Researcher: A tyrosine sits amid the charged helices of this site on the target, an HPF/RaiA family ribosome-associated protein from Aromatoleum sp.

Target: MQLPLQIVFHGLDPSEAIEARIRAKVEKLETFHHGIMSCRVTVEQQRGHRNHDHRFNVRVDLHIPGHELAVNRNHDADVYVALRDAFNAAGRLLEDEVRQQRGAVKAHELPQHGRIARLDVDGGHGYIETPTGEEVYFSRENVIEPPFENIEVGAEVQFLLEPGKNTLLARRVTVGKHEFGA

Starting minibinder: MKEVIERLERLKERLNKIEEAVNREIYRENGVTGNPDKLPKPVREKQFKIGQAFDDVADAIDEIIDKLRELQ

Co-folded model of the target and the binder:
Amino acid sequence: MQLPLQIVFHGLDPSEAIEARIRAKVEKLETFHHGIMSCRVTVEQQRGHRNHDHRFNVRVDLHIPGHELAVNRNHDADVYVALRDAFNAAGRLLEDEVRQQRGAVKAHELPQHGRIARLDVDGGHGYIETPTGEEVYFSRENVIEPPFENIEVGAEVQFLLEPGKNTLLARRVTVGKHEFGA
Amino acid sequence: MKEVIERLERLKERLNKIEEAVNREIYRENGVTGNPDKLPKPVREKQFKIGQAFDDVADAIDEIIDKLRELQ
Repeated sequence: MQLPLQIVFHGLDPSEAIEARIRAKVEKLETFHHGIMSCRVTVEQQRGHRNHDHRFNVRVDLHIPGHELAVNRNHDADVYVALRDAFNAAGRLLEDEVRQQRGAVKAHELPQHGRIARLDVDGGHGYIETPTGEEVYFSRENVIEPPFENIEVGAEVQFLLEPGKNTLLARRVTVGKHEFGA
Repeated sequence: MKEVIERLERLKERLNKIEEAVNREIYRENGVTGNPDKLPKPVREKQFKIGQAFDDVADAIDEIIDKLRELQ
């Protein structure tokens, strides 16, 4: 799993069953949204006034390029429904954020500049930080030069920004500064 | 197309209610109150697989919704 994940339990003992369900949901979320940098899931059980009241709260905290997103969902008796509700809400929040970023970038293919912030060489992808602090996902196949394996964190790059499935992508990534000449 | 997307969102809500009812019956049959770790291991594993099936259906509905929004 390339995505850093922290699972925290409050008001109940750590649960292998709940953790397994959370990991499956995080894996699916990561499959749809390549821009997620880290995830923290907090599961809380609150004891009610009655023996049969088992209020569960699930909080999902996501770090994406340029933003921190959080959702929180409750269910009176079923932690797994709270989990699904929380992750459905998280996925929808991510989709809305990507849609807003697409609108802000506009449809023009103007070259962008940035520097390599993170690389996962074995996973074949990385992230570019722009001068405004936004981070943009790219994969090995998006790199023009040098070969992806020769790219170093901190390198200055030029790229074209385009919408991807549920995230923004950098394509035609080239190491080096762009200078006006013509 | 907006009406179809809204119906699909309501279907996901109904799916949640169905899973809740299934889990409630599992907990009742085993004398457990809402903590899956207190279920016998074979029952917990079955509940997990059932939950994954609900997740798969919800994901398929989301995929359809995404495609419909791309057509607008």

Modeller: That is target Y80, with basic R21, K25, K28 and R84 along the same face. Every structure and effect here is computed, not measured.

Researcher: Binder R44, on helix 2, only grazes target A17. Briefly, R44W and binding?

Modeller: Predicted to improve it greatly, making this candidate the incumbent. W44 lies against target E16 and A17, probably because the small alanine leaves room for a broad ring. Binder K41 also pairs with E16.

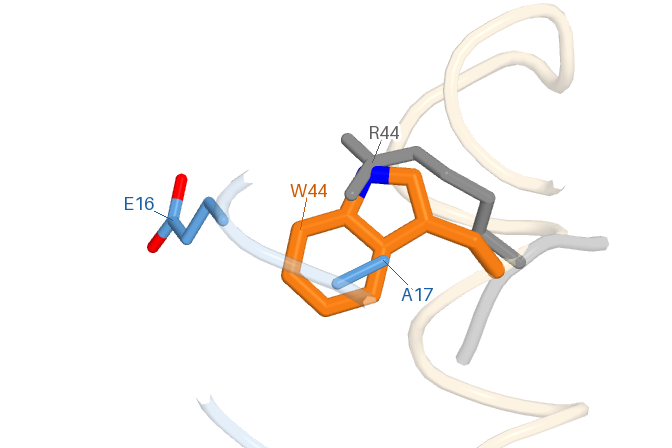
R44W beside target E16 and A17, with the old side chain gray, the new orange and target residues blue. Dashes in these pictures mark polar contacts in a single prediction; only those that persist from model to model count as bonds in the text.

Researcher: Binder N16, on helix 1, touches target R84; on helix 2, D55 pairs with target R21 and K25, and D59 with K28. Is N16Y, D55E, D59S a stronger or weaker candidate?

Modeller: Neither, by prediction; the incumbent stays. Y16 adds a hydrogen bond to target N88, but E55 loses R21 and S59 loses the K28 salt bridge. Gains and losses may cancel.

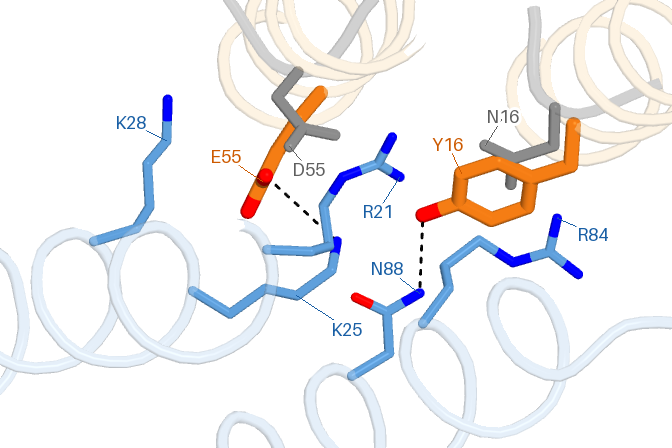
D55E and N16Y with target R21, K25, K28, R84 and N88.

Researcher: Binder G51, on helix 2, scarcely reaches target R21. How would you describe the impact of G51M with N16Y and D59E?

Modeller: Positive, as modelled; all three carry forward. M51 meets target R21 and Y80, Y16 bonds to N88, and E59 keeps K28 while reaching F32. Filling space while preserving the salt bridge may help, though no edit is isolated.

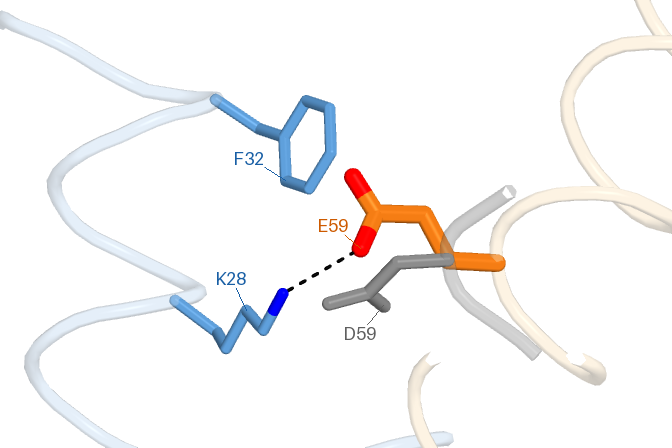
D59E with target K28 and F32.

Researcher: Binder loop residue T33 brushes target A77, and binder Q52 hydrogen-bonds to target R21, a partner of D55. Should I prioritize T33E, Q52D, D55E?

Modeller: Yes, predicted binding rises, giving a new incumbent. D52 and E55 both pair with R21, and E55 keeps target K25 and touches R84; E33 has no steady partner. Binder N23 and Y27 gain hydrogen bonds to target D78. Extra negative charge plausibly suits the basic patch.

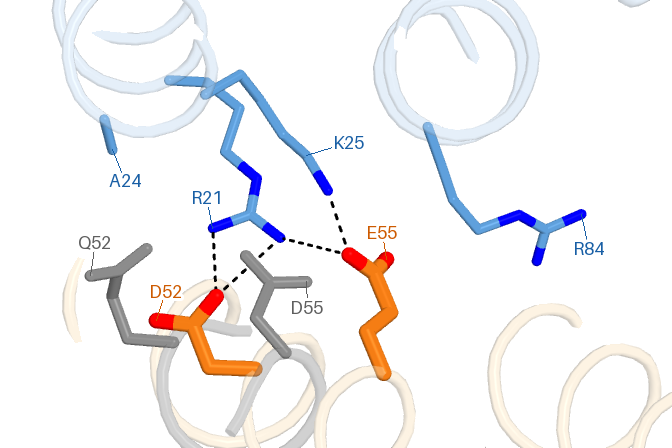
D55E and Q52D with target R21, A24, K25 and R84.

Researcher: Binder D37, in the loop, rests on target I18. D37A and binding?

Modeller: No predicted effect, so D37 stays. Alanine also touches I18, suggesting the charge is dispensable.

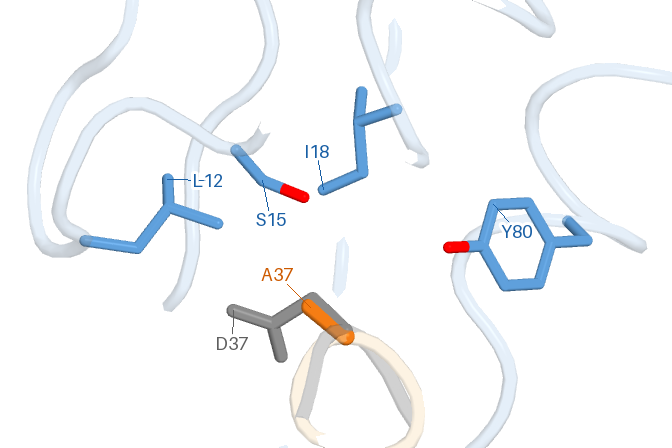
D37A with target L12, S15, I18 and Y80.

Researcher: Binder Y27, on helix 1, bonds to target D78, while D37 touches I18 and D52 pairs with R21. Would Y27L, D37E, D52G be stronger or weaker?

Modeller: Far weaker, the prediction says. L27 loses D78, G52 loses the salt bridge, and E37 approaches target D13, a like charge. Any of these could contribute.

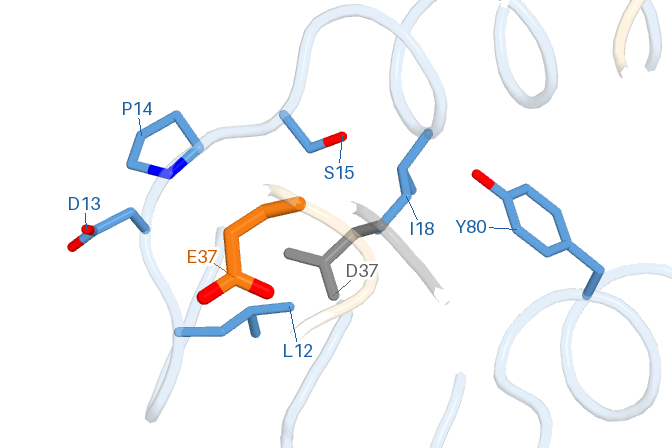
D37E with target L12, D13, S15 and I18.

Researcher: Binder E19 pairs with target R84, and binder Q47 leans on target Y80. What impact do E19Q and Q47E have, together with Y27E?

Modeller: Strongly negative, as computed. Q19 keeps only a hydrogen bond to R84, E47 leaves Y80, and E27 faces acidic target D78. Repulsion and lost packing are plausible causes.

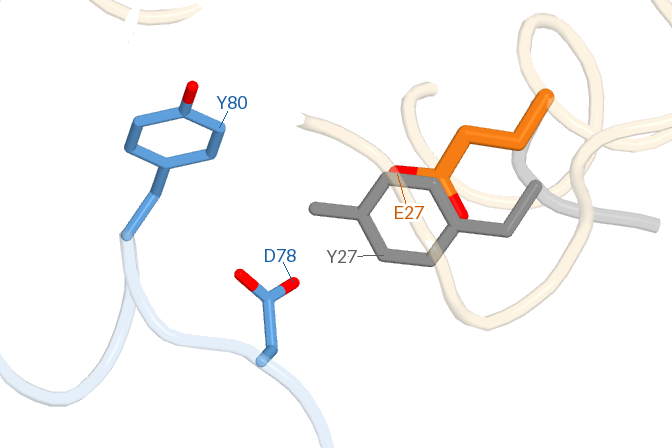
Y27E with target D78 and Y80.

Researcher: Binder E59 pairs with target K28 and touches F32. Does E59M deserve priority?

Modeller: Not particularly; predicted binding is about unchanged, and E59 stays. Methionine lies against both residues, perhaps trading charge pairing for nonpolar contact.

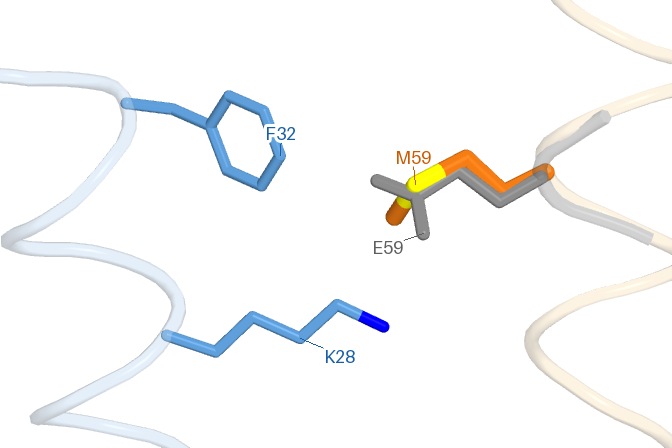
E59M with target K28 and F32.

Researcher: Binder W44 covers target E16, A17 and A20, while D52 and E59 hold their salt bridges. Briefly, W44Y, D52Y, E59W?

Modeller: They impair modelled binding severely. Y44 keeps only A17, Y52 exchanges target R21 for A24, and W59 touches K28 and F32 without a charge pair. The rings apparently cannot replace what is lost.

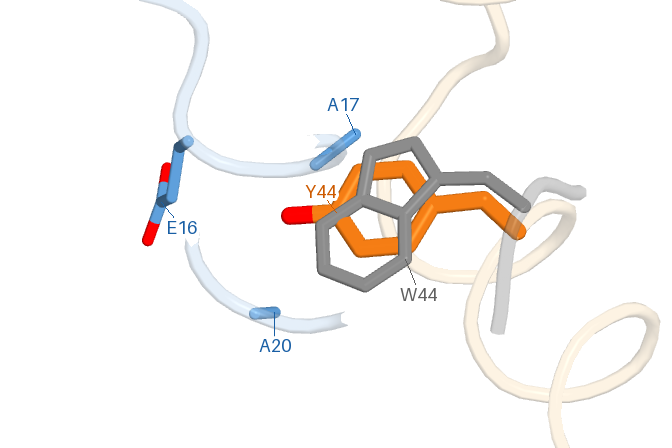
W44Y with target E16, A17 and A20.

Researcher: Binder loop residue N35 skims target H54. Is N35I stronger or weaker?

Modeller: It seems equivalent in the prediction, and is not kept. I35 finds no lasting partner, so this side chain probably matters little.

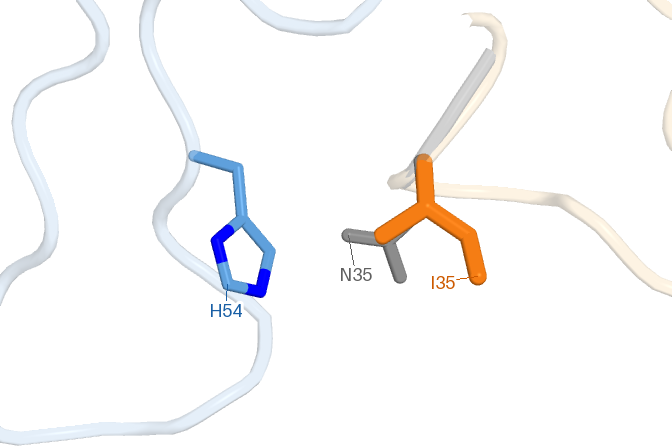
N35I with target H54.

Researcher: Binder V4, on helix 1, has no steady target contact; D37 touches I18, and W44 covers the A17 patch. How would you describe V4F, D37L, W44A?

Modeller: Negligible in predicted impact; the incumbent holds. F4 stays unengaged and A44 hardly reaches A17, but L37 nestles against target L12, I18 and V79. That hydrophobic gain may offset losing tryptophan.

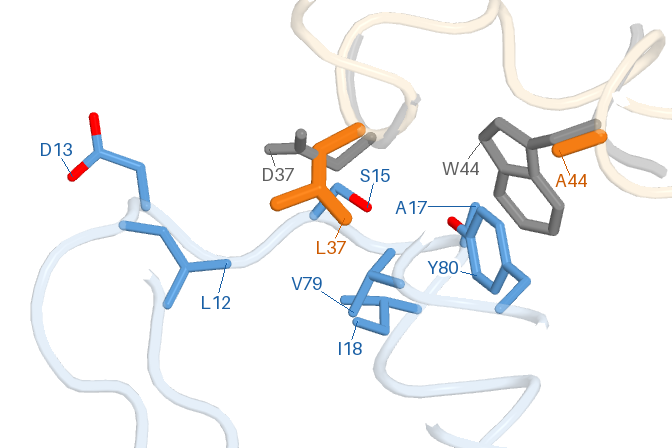
D37L and W44A with target L12, A17, I18 and V79.

Researcher: Binder P36, in the loop, sits against target F56 and Y80. Should I prioritize P36M?

Modeller: No particular reason; expected binding is similar, so proline stays. M36 touches target D78, V79 and Y80 while binder D37 loses I18, apparently an even exchange.

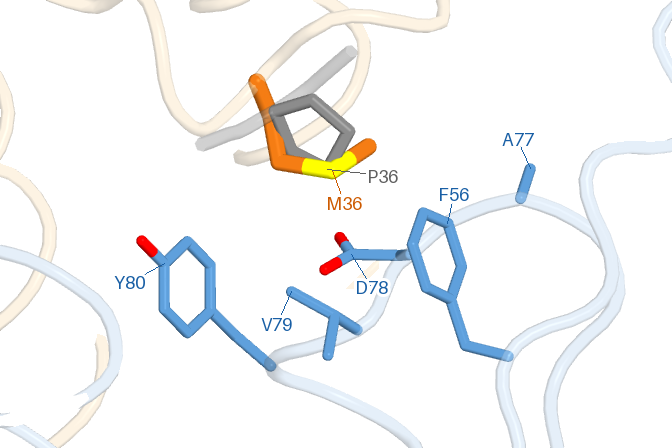
P36M with target F56, D78, V79 and Y80.

Researcher: Binder loop residue G34 lightly contacts target Q45, H54 and F56. G34N and binding?

Modeller: Essentially no computed effect; glycine stays. N34 hydrogen-bonds to H54, but binder P36 slips off target Y80, possibly cancelling the gain.

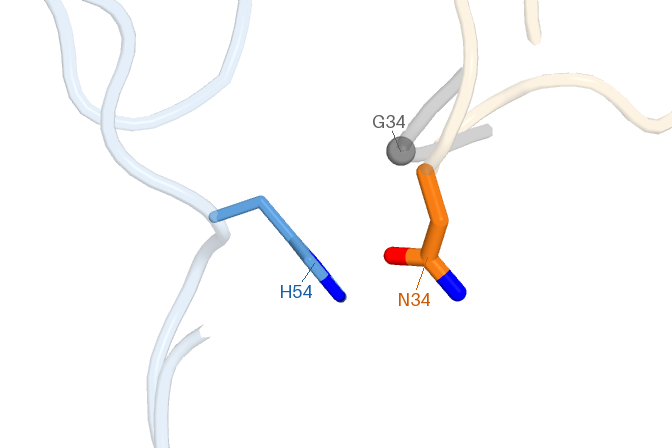
G34N with target H54.

Researcher: Binder Y16 contacts target R84 and N88, M51 touches Y80, and D56 pairs with K28. Is Y16I, M51R, D56P a stronger or weaker candidate?

Modeller: Weaker, as predicted. R51 keeps Y80 and pairs with target D78, but I16 and P56 lose their partners, and binder E20 loses target V81 and R84. Proline may also disturb helix 2.

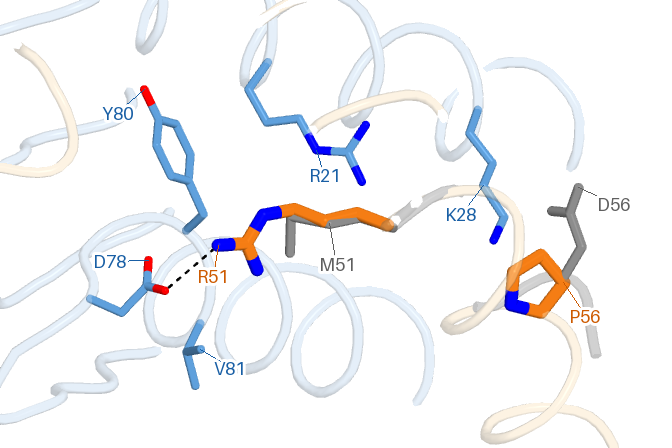
M51R and D56P with target R21, K28, D78 and Y80.

Researcher: Binder E19 and D52 pair with target R84 and R21 respectively, and P36 meets F56 and Y80. What is the impact of E19R, P36T, D52E?

Modeller: Very negative, by prediction. The binder has no reliable placement, so contacts cannot explain it. Repulsion between R19 and R84 is only a guess.

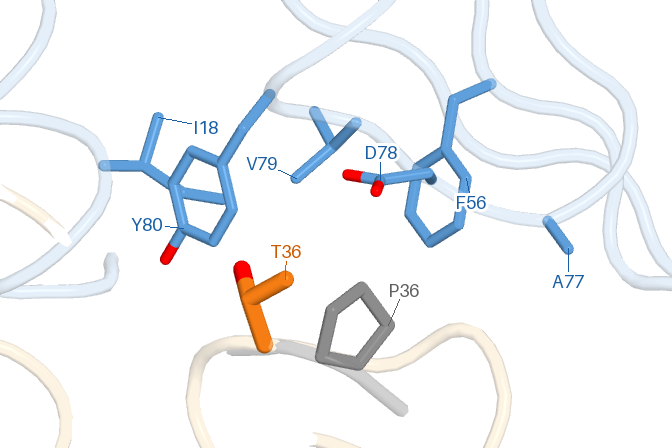
P36T laid onto the incumbent's pose, with target I18, F56, V79 and Y80.

Researcher: Binder F48, on helix 2, lies against target A17, R21 and Y80. Should I prioritize F48D?

Modeller: No, predicted binding falls sharply. D48 pairs with R21, but the binder shifts, losing its N23 bond to target D78 and rearranging its loop contacts. A salt bridge seemingly cannot replace the ring's packing.

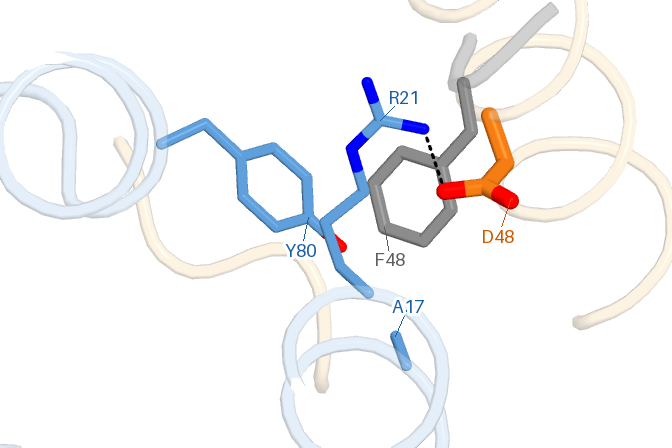
F48D with target A17, R21 and Y80.

Researcher: Which design is best overall?

Modeller: The incumbent carrying N16Y, T33E, R44W, G51M, Q52D, D55E and D59E. It has a confidently modelled interface and is predicted to bind far better than the start.

Final sequence: MKEVIERLERLKERLYKIEEAVNREIYRENGVEGNPDKLPKPVWEKQFKIMDAFEDVAEAIDEIIDKLRELQ

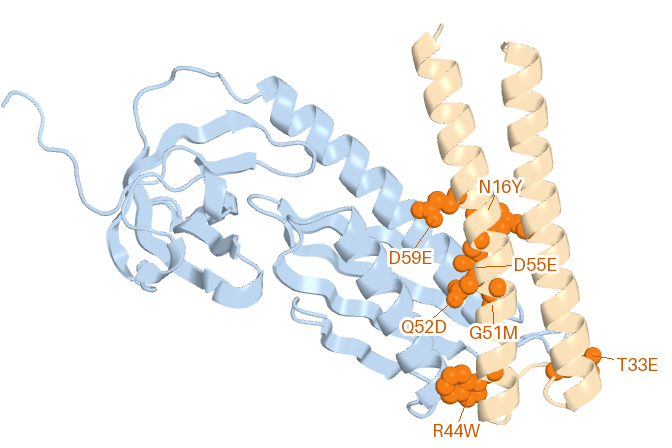
The final complex, target pale blue and binder pale orange, with changed side chains as orange spheres.

Researcher: What does this target want from a binder?

Modeller: The predictions favor aromatic packing flanked by acids. The clearest evidence is for binder W44 over target E16, A17 and A20, and F48 against A17, R21 and Y80, although leucine at 37 may compensate for losing W44.

From grouped edits, and so less certainly, they favor binder acids at 19, 52 and 55 facing target R84, R21 and K25, tyrosines at 16 and 27 bonding to target N88 and D78, and methionine at 51 on target Y80. Binder position 59 accepts glutamate or methionine, and loop positions 34 to 37 tolerate the single edits tried.

They disfavor replacing F48 with aspartate and, more tentatively, placing acids beside target D13 or D78, removing salt bridges to R21 or R84, and putting proline within helix 2.